The target is the UPF0145 protein SAV_4658 from Streptomyces avermitilis.

Target sequence: MGIEEYGGGQGPHSDVLVVTTNDVPGYRVQHVIGEVFGLTVRSRHLGSQIGAGLKSMIGGELKGLTKTLVETRNQAMERLVEQARVRGGNGILMMRFDVTEAADVGTEVCAYGTAVVLVKA

Starting minibinder: GPDDIAMKLFNRFMITDDPEEKERIGEKFKKLLAKYGKALKDEGGDDDALNRYLTALAYYRRFLRRYAAQ

Backbone model:
Amino acid sequence: MGIEEYGGGQGPHSDVLVVTTNDVPGYRVQHVIGEVFGLTVRSRHLGSQIGAGLKSMIGGELKGLTKTLVETRNQAMERLVEQARVRGGNGILMMRFDVTEAADVGTEVCAYGTAVVLVKA
Amino acid sequence: GPDDIAMKLFNRFMITDDPEEKERIGEKFKKLLAKYGKALKDEGGDDDALNRYLTALAYYRRFLRRYAAQ
Repeated sequence: MGIEEYGGGQGPHSDVLVVTTNDVPGYRVQHVIGEVFGLTVRSRHLGSQIGAGLKSMIGGELKGLTKTLVETRNQAMERLVEQARVRGGNGILMMRFDVTEAADVGTEVCAYGTAVVLVKA
Repeated sequence: GPDDIAMKLFNRFMITDDPEEKERIGEKFKKLLAKYGKALKDEGGDDDALNRYLTALAYYRRFLRRYAAQ
């Protein structure tokens, strides 16, 4: 599982290029659309496993936690890309994930970045 | 899918420049949260129902912050 699976236009929404950098070699920003994000909140069982359990888990349970986190981040990423697409973007720059506790009931995963229109330079 | 309703409401809010539609989107968020809250009570402890409700609430909080800033 590498960064390319979540960026570089390789996922289910390949018509939007997603990078963690502020530029894409060979392209220039025609214009900036603005902030975009995708949200997924999972129950406190997942949040407890991420926050408290990673260091104490051994073997298969840690694998289960990792798979669930990947699925949650994939969902947030898909929603991020969809927001950029409906606003007319073909690129997302400075993409990041933010993971926070959601009021003691779960974990919020936010994928965010700057939606842009890229053109070949 | 049906789990993407809150995202779609928020995306429409970001696209539209009709103030009346923005108001209607706010009302739709409230209806959606009421629906999901009722389902959560009726289904008791269902992880999918809880995740759906919390995700919709997260989108609604983002809607409120941006709508208030306009």

All structures and binding changes here were predicted by computer, and none was measured.

## Mutant 1: Ile15 to Trp, Tyr59 to Met

Binder Ile15, in helix 1, rested against target Val86. Tyr59, in helix 3, touched target Phe37 and Leu39 and hydrogen-bonded to the Leu39 backbone. The double mutant was a poorer predicted binder, so the starting design remained the template. No reliable binding arrangement emerged. Met lacks the tyrosine hydroxyl and Trp is bulky, so either swap could have been responsible.

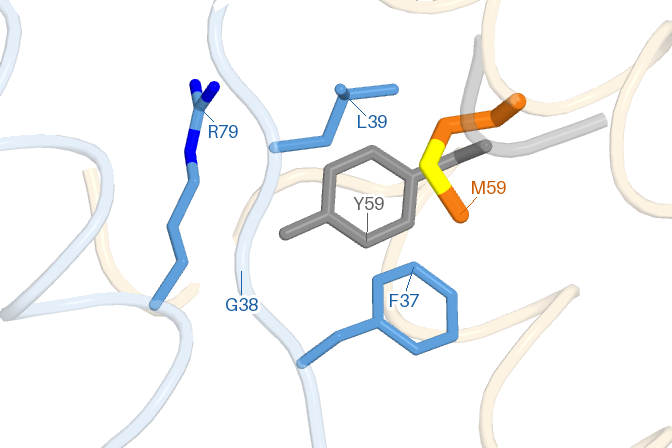
Tyr59 (gray) to Met (orange), with target Phe37, Gly38, Leu39 and Arg79 in blue. Dashes in these pictures mark polar contacts in a single prediction; the description keeps to bonds found in a majority of the models.

## Mutant 2: Phe10 to Tyr, Ile15 to Asn

In helix 1, Phe10 lay against target Phe37, and Ile15 against Val86. Predicted binding was essentially unchanged, and neither swap was kept. Tyr10 still met Phe37, Asn15 hydrogen-bonded to the Val86 backbone, and binder Arg66 lost its salt bridge to target Glu35. The swaps may each have been tolerated, or their effects may have cancelled.

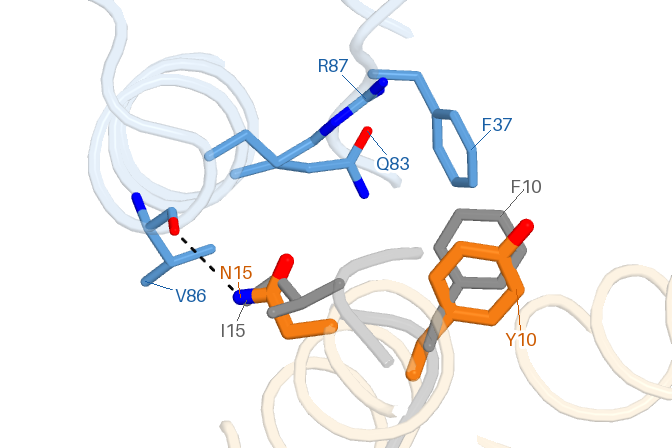
Phe10 to Tyr and Ile15 to Asn, with target Phe37, Gln83, Val86 and Arg87.

## Mutant 3: Asp3 to Tyr

Asp3, early in helix 1, hydrogen-bonded through its backbone to target Arg79. Computed binding went down with Tyr, and Asp stayed. The mutant's placement on the target was uncertain. A backbone contact does not explain a side-chain preference, although Asp often stabilizes the first turn of a helix.

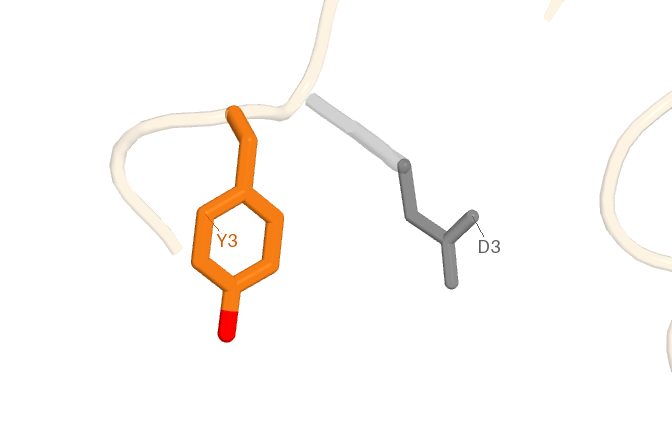
Asp3 to Tyr, with the old binder overlaid on the new pose and no target residue near enough to draw.

## Mutant 4: Met14 to Gln, Thr55 to Ala

Met14 in helix 1 leaned on target Arg87, while Thr55 in helix 3 hydrogen-bonded to the backbone of target Val41. Predicted binding was reduced, and the pair was dropped. The complex could not be modelled with confidence. Losing the threonine hydroxyl is a plausible cause, but so is making position 14 more polar.

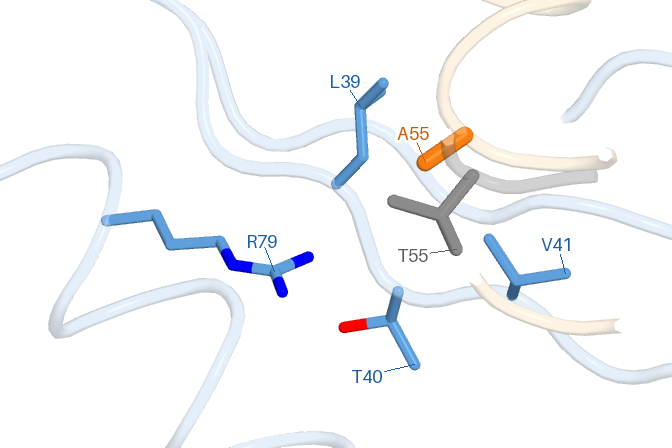
Thr55 to Ala, with target Leu39, Thr40, Val41 and Arg79.

## Mutant 5: Phe10 to Arg

This swap replaced the binder ring that touched target Phe37 with a flexible, positive side chain. The result was a poorer predicted binder, so Phe stayed. No dependable contacts could be assigned. Since Tyr was tolerated in mutant 2, this position probably favors an aromatic ring.

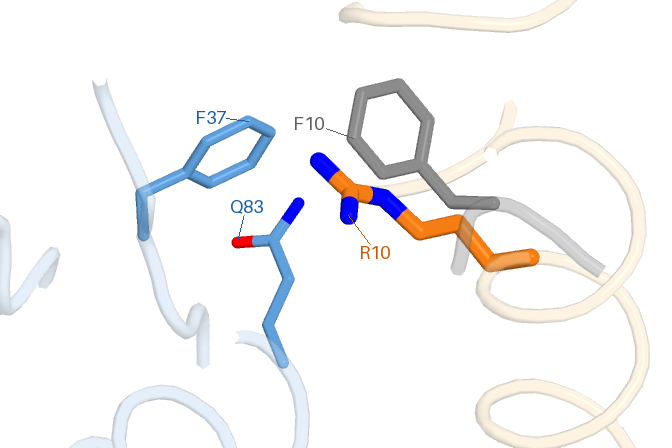
Phe10 to Arg, with target Phe37 and Gln83.

## Mutant 6: Asp4 to Pro, Tyr59 to Met

Asp4 in helix 1 formed a salt bridge with target Arg79, and Tyr59 contacted target Phe37 and Leu39. Computed binding went down, leaving the template as it was. The binder had no well-defined position on the target. Pro cannot form the salt bridge, nor can Met supply a hydroxyl, but the two effects could not be separated.

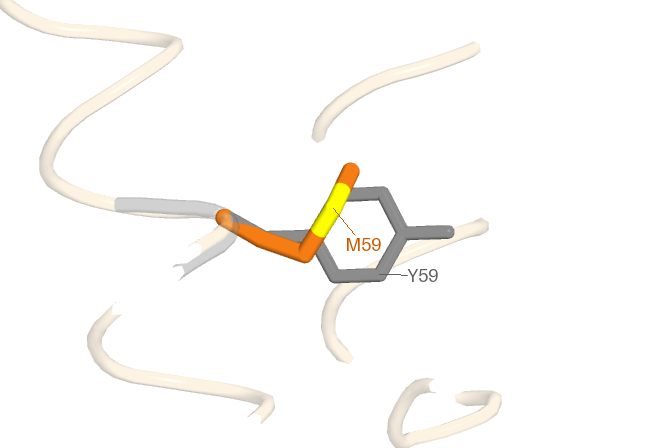
Tyr59 to Met, with the old binder superimposed on the new pose and no target residue within drawing range.

## Mutant 7: Asn51 to Asp

Asn51 in helix 3 sat against target Arg42 and hydrogen-bonded to the backbone of target Ser43. Predicted binding improved, and this mutant became the template. Asp51 kept both contacts while adding a salt bridge to Arg42 and a hydrogen bond to the Ser43 side chain. Asp has nearly the shape of Asn, so it likely supplied a complementary charge without disturbing the fit.

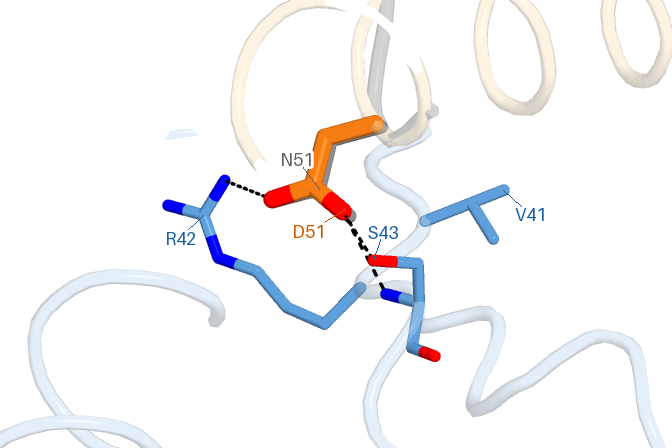
Asn51 to Asp, with target Val41, Arg42 and Ser43.

## Mutant 8: Arg62 to Met, Ala68 to Lys

In helix 3, Arg62 touched target Leu39 and formed a salt bridge with Glu108, whereas Ala68 had no lasting target contact. This was a better predicted binder, and both swaps were carried forward. Met62 gave up the salt bridge but lay against both Phe37 and Leu39, and Lys68 found no steady partner. Covering those hydrophobic strand residues is the likelier explanation, though Met62 was not tested alone.

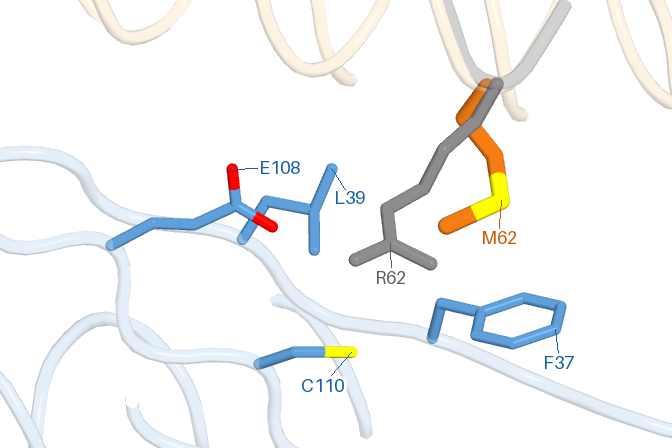
Arg62 to Met, with target Phe37, Leu39, Glu108 and Cys110.

## Mutant 9: Leu50 to Glu

Leu50 in helix 3 rested on target Ser43. With Glu there, computed binding went up, and the swap joined the template. Glu50 retained the Ser43 contact and formed a salt bridge with target Arg44. An acid probably suited this polar, arginine-bearing stretch better than a hydrocarbon did.

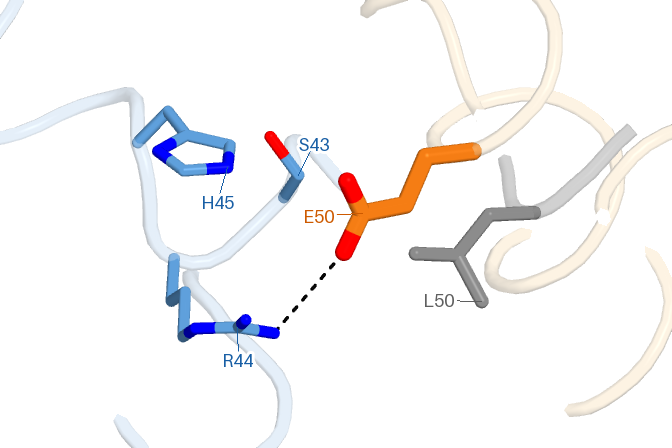
Leu50 to Glu, with target Ser43, Arg44 and His45.

## Mutant 10: Arg61 to His

In the template, Arg61 of helix 3 formed a salt bridge with target Glu108. Predicted binding was sharply reduced by His, so Arg stayed. His61 made no persistent target contact. Binder Asp3, Met14 and Arg66 also lost contacts, although Asp47 and Glu50 gained some. Shorter and mostly neutral, His probably could not hold Glu108, and the scattered changes suggest that the binder shifted.

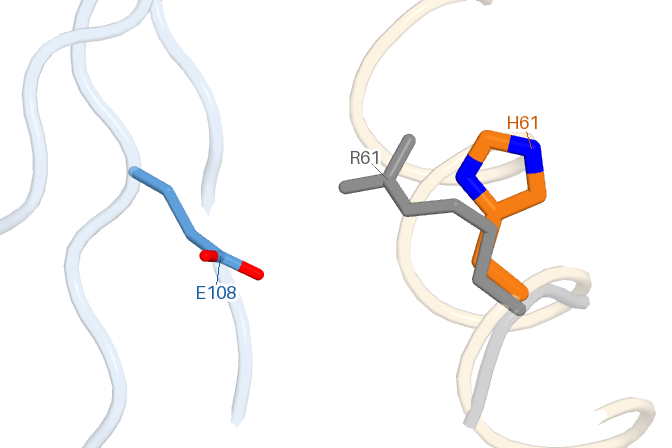
Arg61 to His, with target Glu108.

## Mutant 11: Ala58 to Tyr

Ala58 in helix 3 only grazed target Leu39, Val41 and Glu108. The Tyr mutant was a poorer predicted binder and was set aside. Its new ring contacted target Val41, Val105 and Glu108, and Tyr59 regained Phe37, but Met62 lost Leu39 and Arg66 lost Phe37. The extra bulk may have propped the end of the helix away from the target.

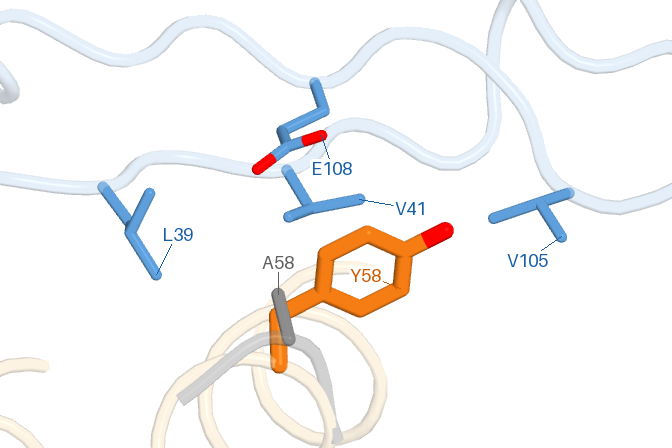
Ala58 to Tyr, with target Leu39, Val41, Val105 and Glu108.

## Mutant 12: Asp42 to Glu, Arg66 to Gln

Binder Asp42, in helix 2, had no regular target partner. Arg66 in helix 3 formed a salt bridge with target Glu35 and touched Phe37. Computed binding went up, and both swaps entered the template. Gln66 kept the Phe37 contact without the salt bridge, while Glu42 remained unengaged. These contacts do not explain the gain, and neither swap can be credited alone.

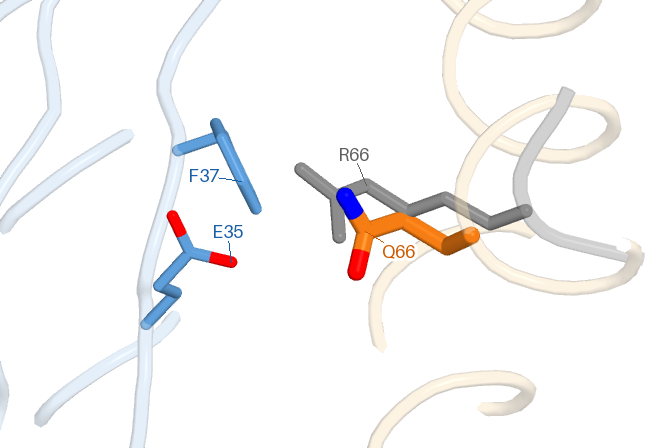
Arg66 to Gln, with target Glu35 and Phe37.

## Mutant 13: Tyr59 to Asp

Tyr59 still lay against target Leu39 and hydrogen-bonded to its backbone. Asp made this a far poorer predicted binder, and Tyr was retained. Asp59 paired with target Arg79 instead, while helix 1 lost contacts with Arg79 and Gln83. New contacts from binder Asp47 and Glu50 did not compensate. As with both Met59 mutants, the result fits a need for tyrosine's ring and hydroxyl beside Leu39.

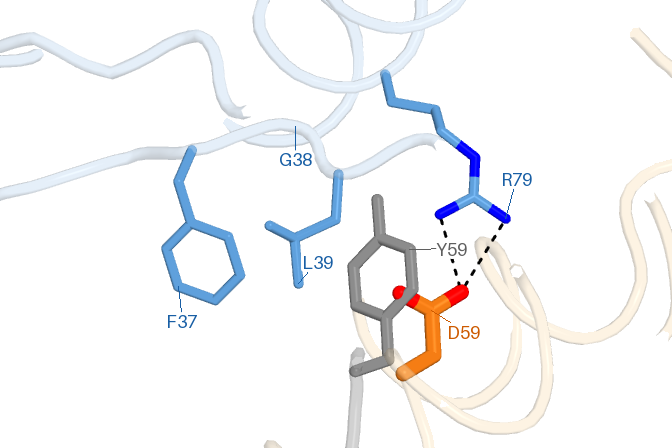
Tyr59 to Asp, with target Phe37, Gly38, Leu39 and Arg79.

## Mutant 14: Glu50 to Leu, Asp51 to Glu

In this template, Glu50 touched target Ser43 and hydrogen-bonded to His45, while Asp51 held Arg42 and Ser43. Computed binding went down steeply, and neither swap was kept. Leu50 retained only the Ser43 contact. Glu51 still touched Arg42 and Ser43, but lost the salt bridge and the bond to the serine side chain. Binder Asp47 gained contacts with target Ser43 and Leu46. Undoing mutant 9 probably contributed, and Glu may also have been too long for position 51.

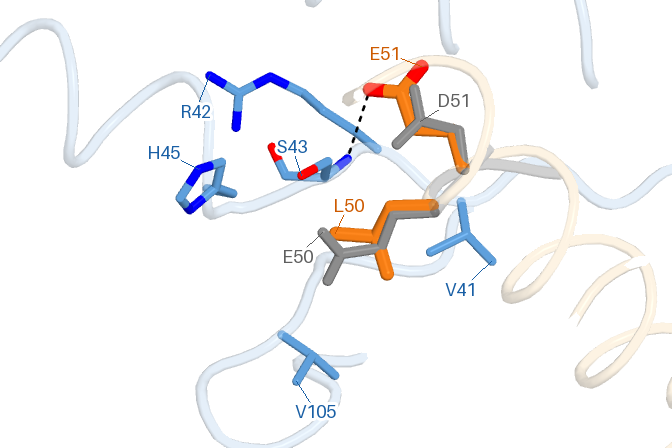
Asp51 to Glu and Glu50 to Leu, with target Val41, Arg42, Ser43, His45 and Val105.

## The resulting design

Mutant 12 was the best overall, a far better predicted binder than the starting design, with a confidently modelled interface. It carried Asp42 to Glu, Leu50 to Glu, Asn51 to Asp, Arg62 to Met, Arg66 to Gln and Ala68 to Lys.

Final sequence: GPDDIAMKLFNRFMITDDPEEKERIGEKFKKLLAKYGKALKEEGGDDDAEDRYLTALAYYRMFLRQYKAQ

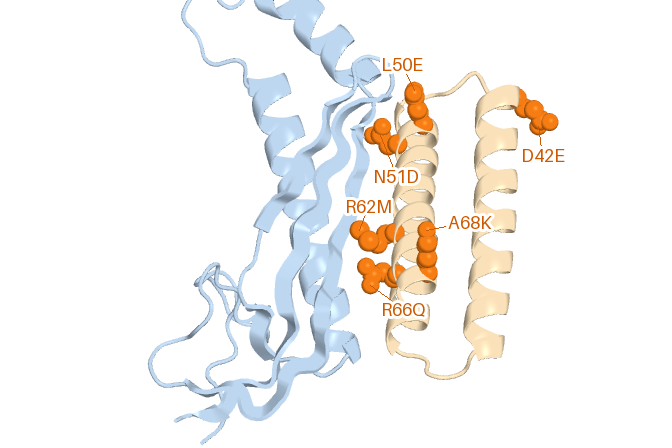
The final complex, with the target pale blue, the binder pale orange and the changed side chains as orange spheres.

## What the predictions favored

The clearest gains came from acids facing target Arg42 through His45, namely Glu at binder position 50 and the shorter Asp at 51. Further along helix 3, the predictions favored a small residue at 58, Tyr59 against target Leu39, and Arg61 within reach of Glu108. Neutral Met62 and Gln66 covered target Phe37, though each arrived with a second swap. Leu54 and Thr55 held on to target Val41 but were not tested individually.

Helix 1 mainly engaged the target helix from Arg79 to Arg87, through Asp3, Asp4, Met7, Phe10, Asn11, Met14 and Ile15. Here the predictions favored keeping Asp at 3 and an aromatic ring at 10. Overall, they argued against Tyr at 3, Arg at 10, a bulky ring at 58, replacing Tyr59, His at 61, and Leu50 combined with Glu51.